The target was a mitochondrial pentatricopeptide repeat-containing protein from Sesamum.

Target sequence: MLRVRPQPSVVQFTKLLNVVVKMKQYRLALNVFDEMRQSGIPVNQWTMNTAINCYCLLNRVEFGFAILGSFFKCGYEPDVTTFSTLINGLFLDDSVVEAEKLFKKLLTRKLCESNEVTILTVINGLCRAGHTLTAYDLLGVFEKTSWKPDVLSYSTVIDSIQGLCNSGR

Starting minibinder: MSKIEKLRELFRKLAGSNGTISRDAFYKLMEKYLKKLEGDPENEKQVKSMRKWLKKFKEDDDDDDEVDLYIFFFFFGPVL

Predicted structure:
């Protein structure tokens, strides 16, 4: 049941943002995000992560990092989704060294609370994006933790590594 | 010129030929900036948060890590 409140515009803007992002209109989504902020509409972690992702997909990853800095100053906390989005954005920008550095800090220095499923999702995403050697190095870092990936996630990583070696083709 | 473009220009002026800022130069800049902010109680949340994350980035014994544009924007990106 939908409840009407004094600020129904939060719901309307969120629905619009969802639709625009689903249509892959990332520039338009960022305009909606900017209008939300300028109108005093409260933004949340999902909205900020969505804006970061839009910048990353437009190959403007540095703007994603700038949004993250504003998070801290306003009292919001980034999560593993936030950092994995930025790491993927760095890979899309071909900033491999910077991506590896950030990811290792994420795991070893616990820049945020980590979740094994989320970490493995990042590994799988890196493998699917063709960054298999980065994912392999990450497995080495992962070995130094108490986290135990499930069999399916291991199978996905191994298949990606084997595909790269066989396709050495 | 937008705030992001001004920030990028500042990074460019501070960076060496390899496109990074030395770790020592970055921490000196950060300490000056934080001390300026600490003079105003309205910045207490911001200073606390920035010091927390700066500490997390410093916990490595390796002083050779130079600061790239992305880490610079992480700390100085107030645009949004």
């Amino acid at each position: 049941m939908l409840r009407v409140r004094p600020q129904p515009s939060v719901v309307q803007f969120t629905k619009l943002l969802n639709v625009v992002v689903k249509m892959k209109q990332y520039r338009l989504a960022l305009n909606v995000f900017d209008e939300m902020r300028q109108s005093g509409i409260p933004v949340n972690q999902w909205t900020m992560n969505t804006a970061i992702n839009c910048y990353c997909l437009l190959n403007r990853v540095e703007f994603g990092f700038a949004i993250l800095g504003s998070f801290f100053k306003c009292g919001y906390e980034p999560d593993v989704t936030t950092f994995s989005t930025l790491i993927n954005g760095l890979f899309l920008d071909d900033s491999v060294v910077e991506a590896e550095k950030l990811f290792k800090k994420l795991l070893t220095r616990k820049l945020c609370e980590s979740n094994e499923v989320t970490i493995l999702t990042v590994i799988n995403g890196l493998c699917r994006a063709g960054h298999t050697l980065t994912a392999y190095d990450l497995l080495g870092v992962f070995e130094k933790t108490s986290w135990k990936p499930d069999v399916l996630s291991y199978s996905t990583v191994i298949d990606s590594i084997q595909g790269l070696c066989n396709s050495g083709r | 010129m937008s705030k992001i473009e001004k920030l990028r220009e500042l990074f460019r002026k501070l960076a060496g030929s390899n496109g990074t800022i030395s770790r020592d130069a970055f921490y000196k800049l950060m300490e000056k900036y934080l001390k300026k902010l600490e003079g105003d109680p309205e910045n207490e949340k911001q200073v606390k948060s920035m010091r927390k994350w700066l500490k997390k980035f410093k916990e490595d014994d390796d002083d050779d890590d130079e600061v790239d544009l992305y880490i610079f924007f992480f700390f100085f990106g107030p645009v949004l």

Every structure and binding outcome here came from computation, and none was measured in an experiment.

Round 1 changed binder lysine 56 to tyrosine and leucine 80 to tyrosine, and the predicted effect was neutral. Lys56, in helix 3, had only grazed target residues 110 to 112, whereas tyrosine packed on Leu111. At the binder's tail, Tyr80 lay against target Arg37 as leucine had. Binder Phe57 and Asp68 each lost a contact, perhaps cancelling any gain, and the starting sequence remained the working design.

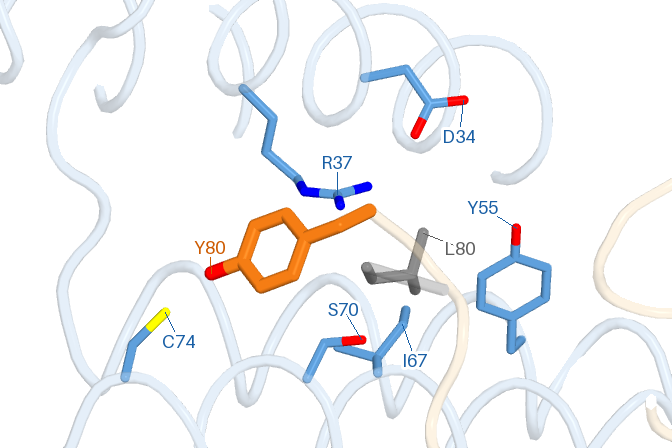
Leucine 80 to tyrosine near target Asp34 and Arg37, with the old side chain gray, the new one orange and target residues blue. Here and below, any dashes link polar atoms that lie close in one sampled model; the description keeps to bonds found in a majority of the models.

Round 2, arginine 8 to asparagine with tyrosine 70 to valine, was strongly disfavored by the calculation. Arg8, in helix 1, had formed a salt bridge with target Glu62. Tyr70, in helix 4, had packed on target Val61, Glu62, Phe65, Leu90 and Glu98 while hydrogen bonding to Asp93 and Ser95. The variant could not be placed reliably, so its contacts were unknown, but asparagine lacks the charge and valine lacks both the reach and the hydroxyl.

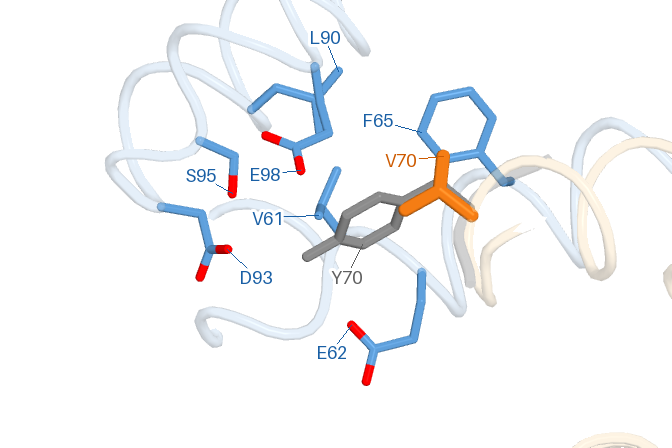
Tyrosine 70 to valine, with target Phe65, Leu90, Asp93 and Ser95.

In round 3, tryptophan 53 to phenylalanine and leucine 80 to isoleucine left predicted binding about the same. Trp53, in helix 3, had covered a hydrophobic patch of target Phe72, Pro78, Phe83 and Leu111, and the smaller ring kept all but Pro78. Ile80 merely brushed target Asp34 and Arg37. Neither edit was kept.

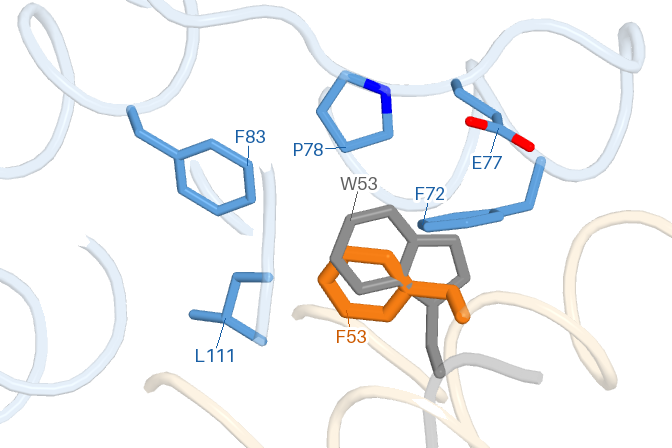
Tryptophan 53 to phenylalanine among target Phe72, Pro78, Phe83 and Leu111.

Round 4 paired glutamine 46 to glycine with aspartate 68 to glutamate, and underperformed in silico. Gln46, in helix 3, had rested on target Lys73, and the loop residue Asp68 had sat against the like-charged target Glu98. The new binding geometry was uncertain. Glycine may have loosened the helix, or the longer acid may have worsened the repulsion.

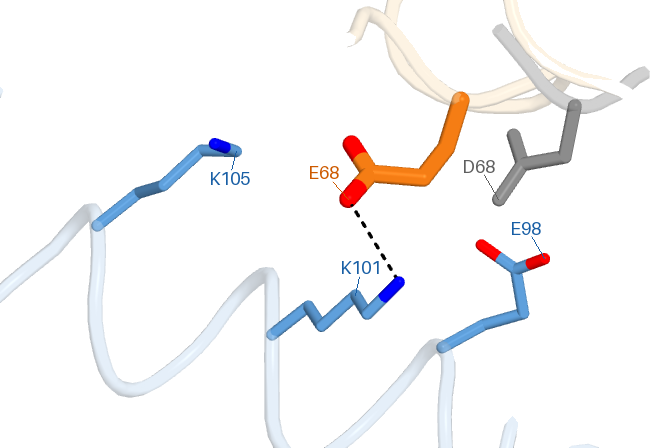
Aspartate 68 to glutamate beside target Glu98, Lys101 and Lys105.

Lysine 56 to leucine and phenylalanine 73 to arginine, in round 5, were predicted to impair binding severely. Lys56 had made little contact, but Phe73, in helix 4, had packed on target Glu62 and Phe65. No dependable model of the complex emerged. Putting a charge where a ring had met a partly nonpolar surface seemed the likelier cause, though the edits were not separated.

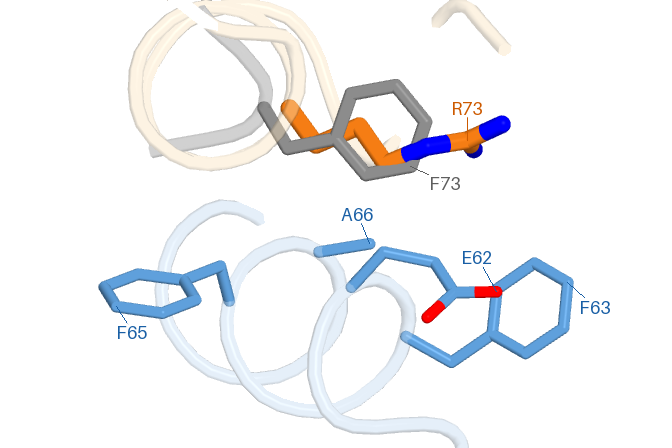
Phenylalanine 73 to arginine near target Glu62, Phe63 and Phe65.

Round 6 changed phenylalanine 74 to methionine and proline 78 to methionine, and the predicted effect was strongly positive. Met74, in helix 4, kept the old contacts with target Phe65 and Leu68 and added Phe72. In the following loop, proline had hardly reached target Ser70 and Lys73, whereas Met78 packed on Gly69 and Phe72. Flexible, nonpolar side chains probably fitted this face of the target helix more closely. Binder Phe73 also shifted from target Phe65 to Phe63, and the backbone of Leu80 gained a hydrogen bond to target Lys73. Both methionines entered the working design.

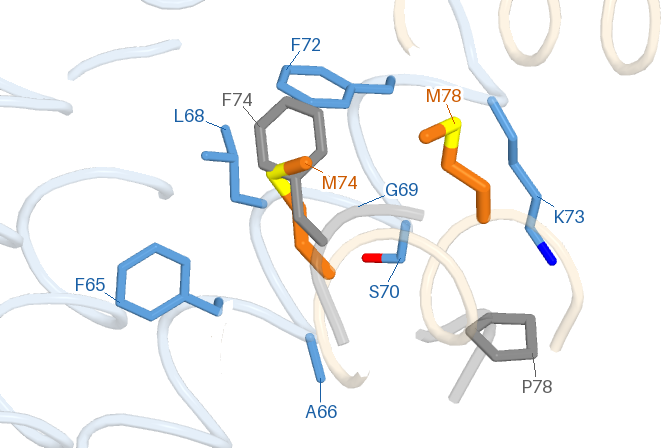
Phenylalanine 74 to methionine and proline 78 to methionine along target Phe65, Leu68, Gly69 and Phe72.

Round 7 brought phenylalanine 57 to glutamate and aspartate 61 to proline, which underperformed badly in silico. Phe57, in helix 3, had packed on target Leu102, Lys105 and Leu111, with a backbone hydrogen bond to Lys105. Glutamate traded all this for a salt bridge to target Arg109, and binder Trp53 lost target Pro78 and Leu111. Loop position 61 had no stable contact in either form. Even with binder Asp60 also pairing with Arg109, charge apparently could not replace the packing.

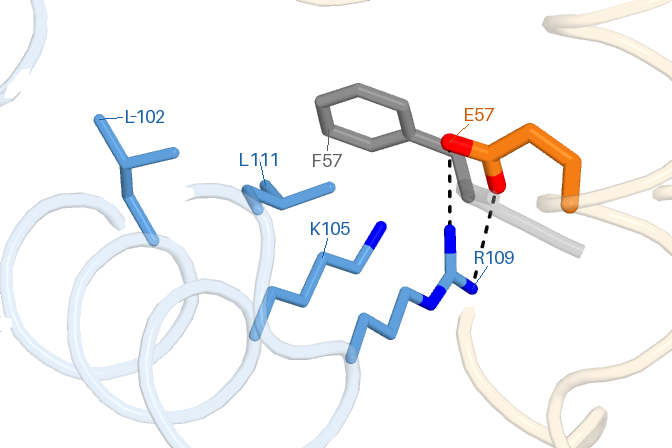
Phenylalanine 57 to glutamate, with target Leu102, Lys105, Arg109 and Leu111.

For round 8, glutamine 46 to tyrosine plus tyrosine 70 to tryptophan, the predicted effect was strongly negative. Tyr46 lay on target Lys73 just as glutamine had. Trp70 retained most of the tyrosine's packing but lost the hydrogen bonds to target Asp93 and Ser95, suggesting that the hydroxyl mattered. Binder Phe73 also came away from target Phe63.

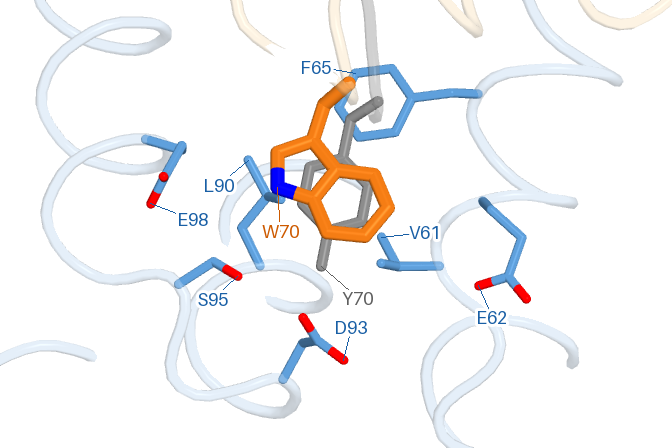
Tyrosine 70 to tryptophan among target Val61, Phe65, Asp93 and Ser95.

Round 9 combined glutamate 59 to tyrosine with tyrosine 70 to tryptophan, and was disfavored by the calculation. Tyr59, in a loop, packed on target Lys105, which glutamate had only skimmed. Trp70 touched target Asp93 and Ser95 this time but still formed neither hydrogen bond. The repeated loss alongside a different partner edit strengthened the case for tyrosine at 70.

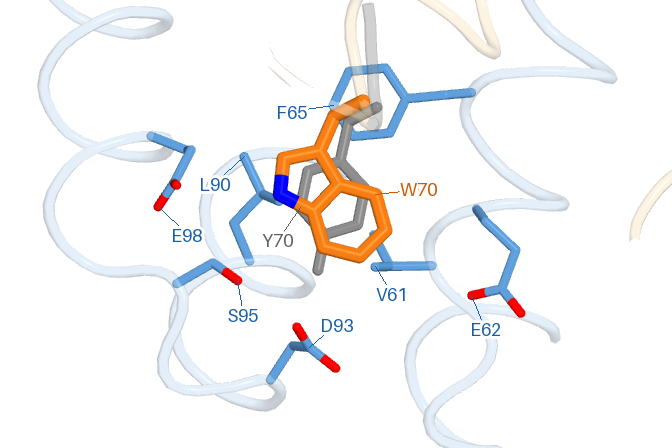
Tyrosine 70 to tryptophan, with target Leu90, Asp93, Ser95 and Glu98.

In round 10, serine 49 to arginine and leucine 80 to aspartate made little difference in silico. Ser49, in helix 3, had hydrogen bonded to the backbone of target Phe72. Arginine bonded to the backbone of Lys73 instead and stretched along target residues 73 to 75. Asp80 exchanged a backbone hydrogen bond to target Lys73 for a salt bridge with Arg37. Binder Met78 lost its packing, possibly offsetting the gains, and the working design stayed unchanged.

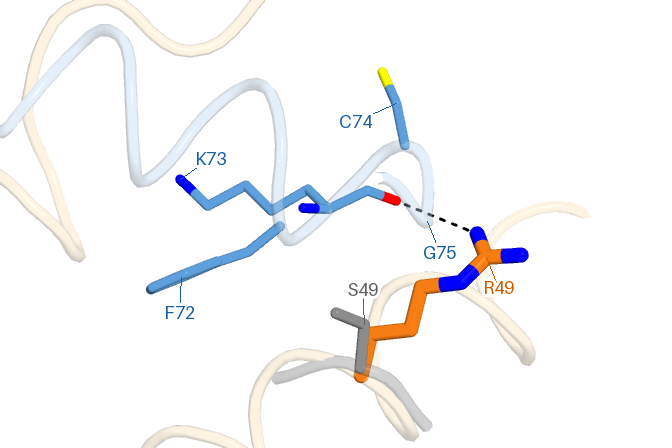
Serine 49 to arginine beside target Phe72, Lys73, Cys74 and Gly75.

Round 11, lysine 56 to glutamate with leucine 80 to isoleucine, was predicted to impair binding. Lys56 had been donating a hydrogen bond to the backbone of target Lys110. Glutamate instead formed a salt bridge with Arg109 and packed on Leu111, while Ile80 preserved the backbone bond to target Lys73. These contacts did not readily explain the decline.

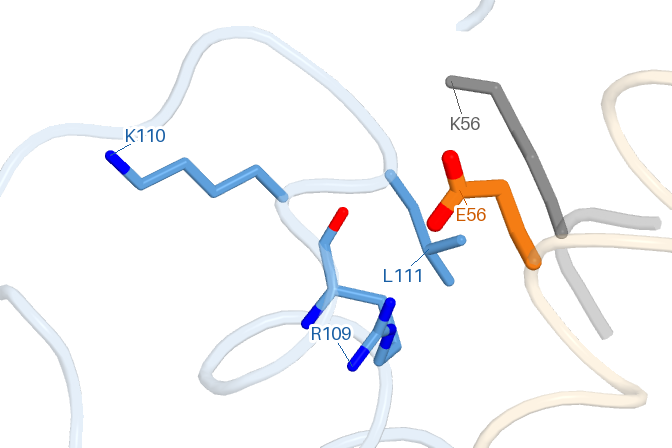
Lysine 56 to glutamate near target Arg109, Lys110 and Leu111.

The edits of round 12 were phenylalanine 57 to leucine and leucine 69 to isoleucine, and their predicted effect was negative. Leu57 held none of the ring's contacts with target Leu102, Lys105 and Leu111, so hydrophobicity without the ring's reach seemed insufficient. In helix 4, position 69 lost its faint contact with target Glu62. A new salt bridge from binder Asp60 to target Lys105 did not make up the difference.

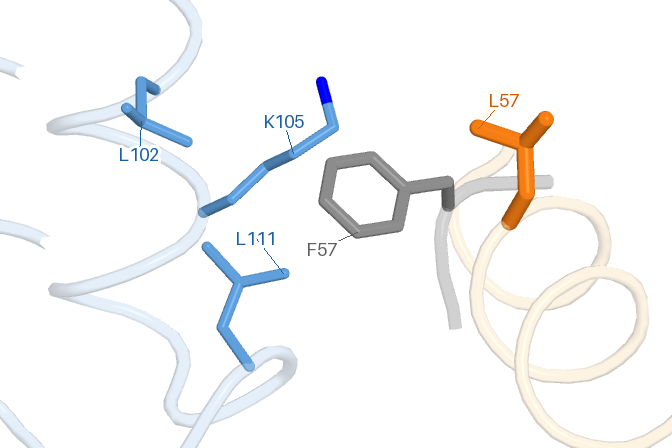
Phenylalanine 57 to leucine, with target Leu102, Lys105 and Leu111.

Round 13 changed phenylalanine 57 to threonine and leucine 69 to methionine, a pair the calculation heavily disfavored. The short, polar threonine made no lasting contact, while Met69 grazed target Glu62 as leucine had. Binder Lys56 and Glu66 lost hydrogen bonds to target Lys110 and Lys101, respectively. Every replacement of Phe57 had given up the same packing, which pointed to the ring as an anchor, although it was never changed alone.

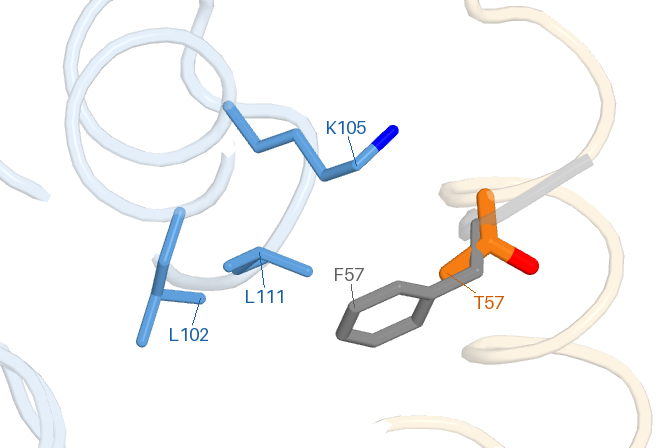
Phenylalanine 57 to threonine facing target Leu102, Lys105 and Leu111.

In round 14, tryptophan 53 to phenylalanine and aspartate 60 to glycine were predicted to impair binding sharply. Phe53 kept target Phe72, Pro78 and Leu111 and added Phe83. Gly60 made a backbone hydrogen bond to target Arg109, where aspartate had no consistent contact. However, binder Lys56 and Glu66 again lost their hydrogen bonds, and binder Phe73 left target Phe63. A smaller ring or a more flexible loop could have unsettled them.

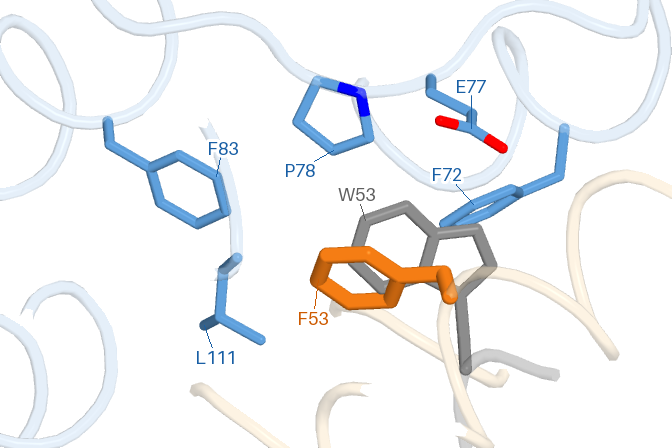
Tryptophan 53 to phenylalanine against target Phe72, Pro78, Phe83 and Leu111.

Round 15 tested proline 41 to alanine with tryptophan 53 to phenylalanine, and underperformed in silico by a wide margin. Position 41, in helix 3, had no persistent contact before or after. Phe53 held target Phe72 and Leu111 but lost Pro78, and binder Lys56 lost its hydrogen bond. Since phenylalanine had been tolerated in round 3, any preference for tryptophan appeared to depend on the surrounding sequence.

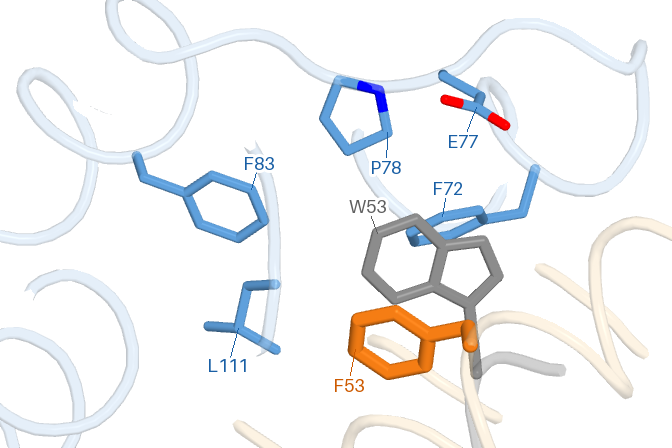
Tryptophan 53 to phenylalanine near target Phe72, Pro78 and Leu111.

With arginine 8 to tyrosine and serine 49 to asparagine, round 16 outperformed the working design in silico. Arg8 had paired with target Glu62 but also lay near the like-charged Arg60. Tyrosine packed on Glu62 and hydrogen bonded to it, plausibly keeping the attachment without the repulsion. Asn49 moved the serine's hydrogen bond from the backbone of target Phe72 to that of Lys73, and packed there too. Binder Met50 and Phe75 gained contacts in the same area, while Lys56, Met78 and Leu80 each lost one. Both edits were carried forward, with their separate contributions unknown.

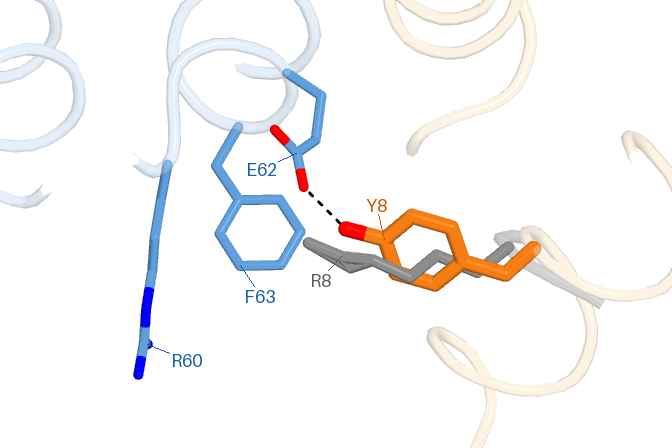
Arginine 8 to tyrosine beside target Arg60, Glu62 and Phe63.

Round 17, asparagine 49 to aspartate with phenylalanine 75 to histidine, had a large negative predicted effect. Aspartate lacks the amide that can donate to a backbone carbonyl, and it lost the hydrogen bond to target Lys73. In helix 4, the more polar His75 gave up both the packing on target Phe72 and a backbone bond to Lys73. Binder Lys45 and Met50 lost nearby contacts too, so the whole cluster seemed to loosen.

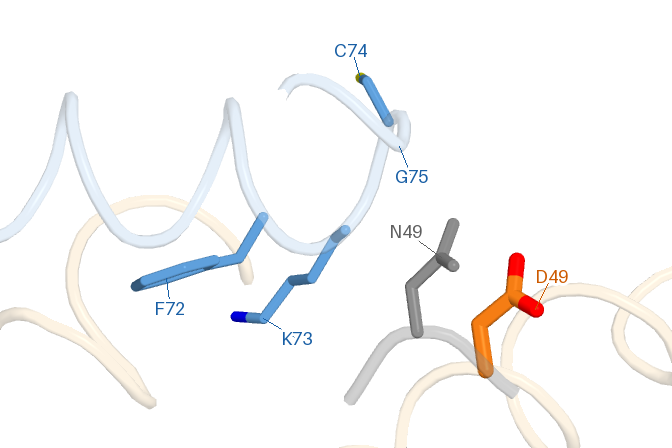
Asparagine 49 to aspartate, with target Phe72, Lys73 and Cys74.

Isoleucine 4 to methionine and asparagine 49 to arginine, in round 18, were disfavored by the calculation. Met4, in helix 1, kept target Phe63 and added Ala66. Arg49 retained the bond to target Lys73 and extended over Cys74 and Gly75. Yet binder Lys45, Met50 and Trp53 lost target Cys74, Lys73 and Phe83, respectively. The long arginine may have displaced its neighbors, though it had been tolerated in round 10 and Met4 could also have contributed.

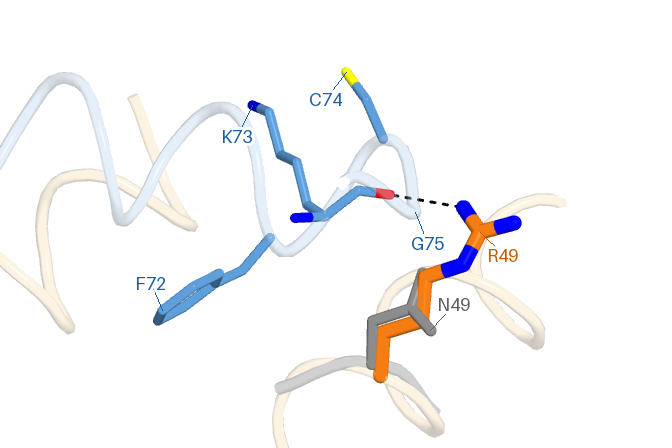
Asparagine 49 to arginine along target Lys73, Cys74 and Gly75.

The best design overall came from round 16 and carried Tyr8, Asn49, Met74 and Met78. It far outperformed the starting sequence in silico, and its interface was predicted with confidence.

Final minibinder: MSKIEKLYELFRKLAGSNGTISRDAFYKLMEKYLKKLEGDPENEKQVKNMRKWLKKFKEDDDDDDEVDLYIFFMFFGMVL

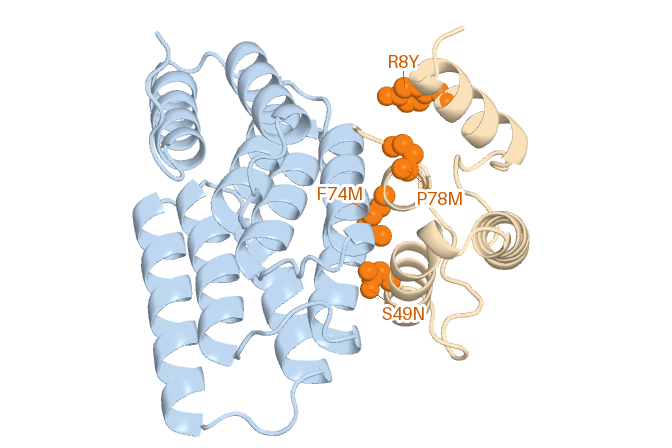
The whole final complex, with the target pale blue, the binder pale orange and side chains that differ from the start as orange spheres.

For this target, the predictions favored a nonpolar core on binder helices 3 and 4. They supported tyrosine at 70, packing on target Phe65 and Leu90 with its hydroxyl reaching Asp93 and Ser95, and phenylalanine at 57 against Lys105 and Leu111. A large aromatic at 53, most safely tryptophan, covered target Phe72, Pro78, Phe83 and Leu111. Binder Phe73, Met74 and Phe75 lined the target helix from Glu62 to Lys73. Methionines at 74 and 78 were favored as a pair, although Met78 was no longer a main contact in the final model.

At the edges, the calculation favored neutral hydrogen bond donors, with binder Tyr8 at target Glu62 and Asn49 at the backbone of Lys73. Binder Lys52 formed a salt bridge with target Glu77, and binder Asp65 with target Lys101 and Lys105, though neither position was varied. Position 80 appeared tolerant. With the caution that edits always came in pairs, the predictions argued against shrinking Phe57, replacing Tyr70, putting charged or polar residues at 73 or 75, placing an acid at 49, or giving up core packing for a salt bridge to target Arg109.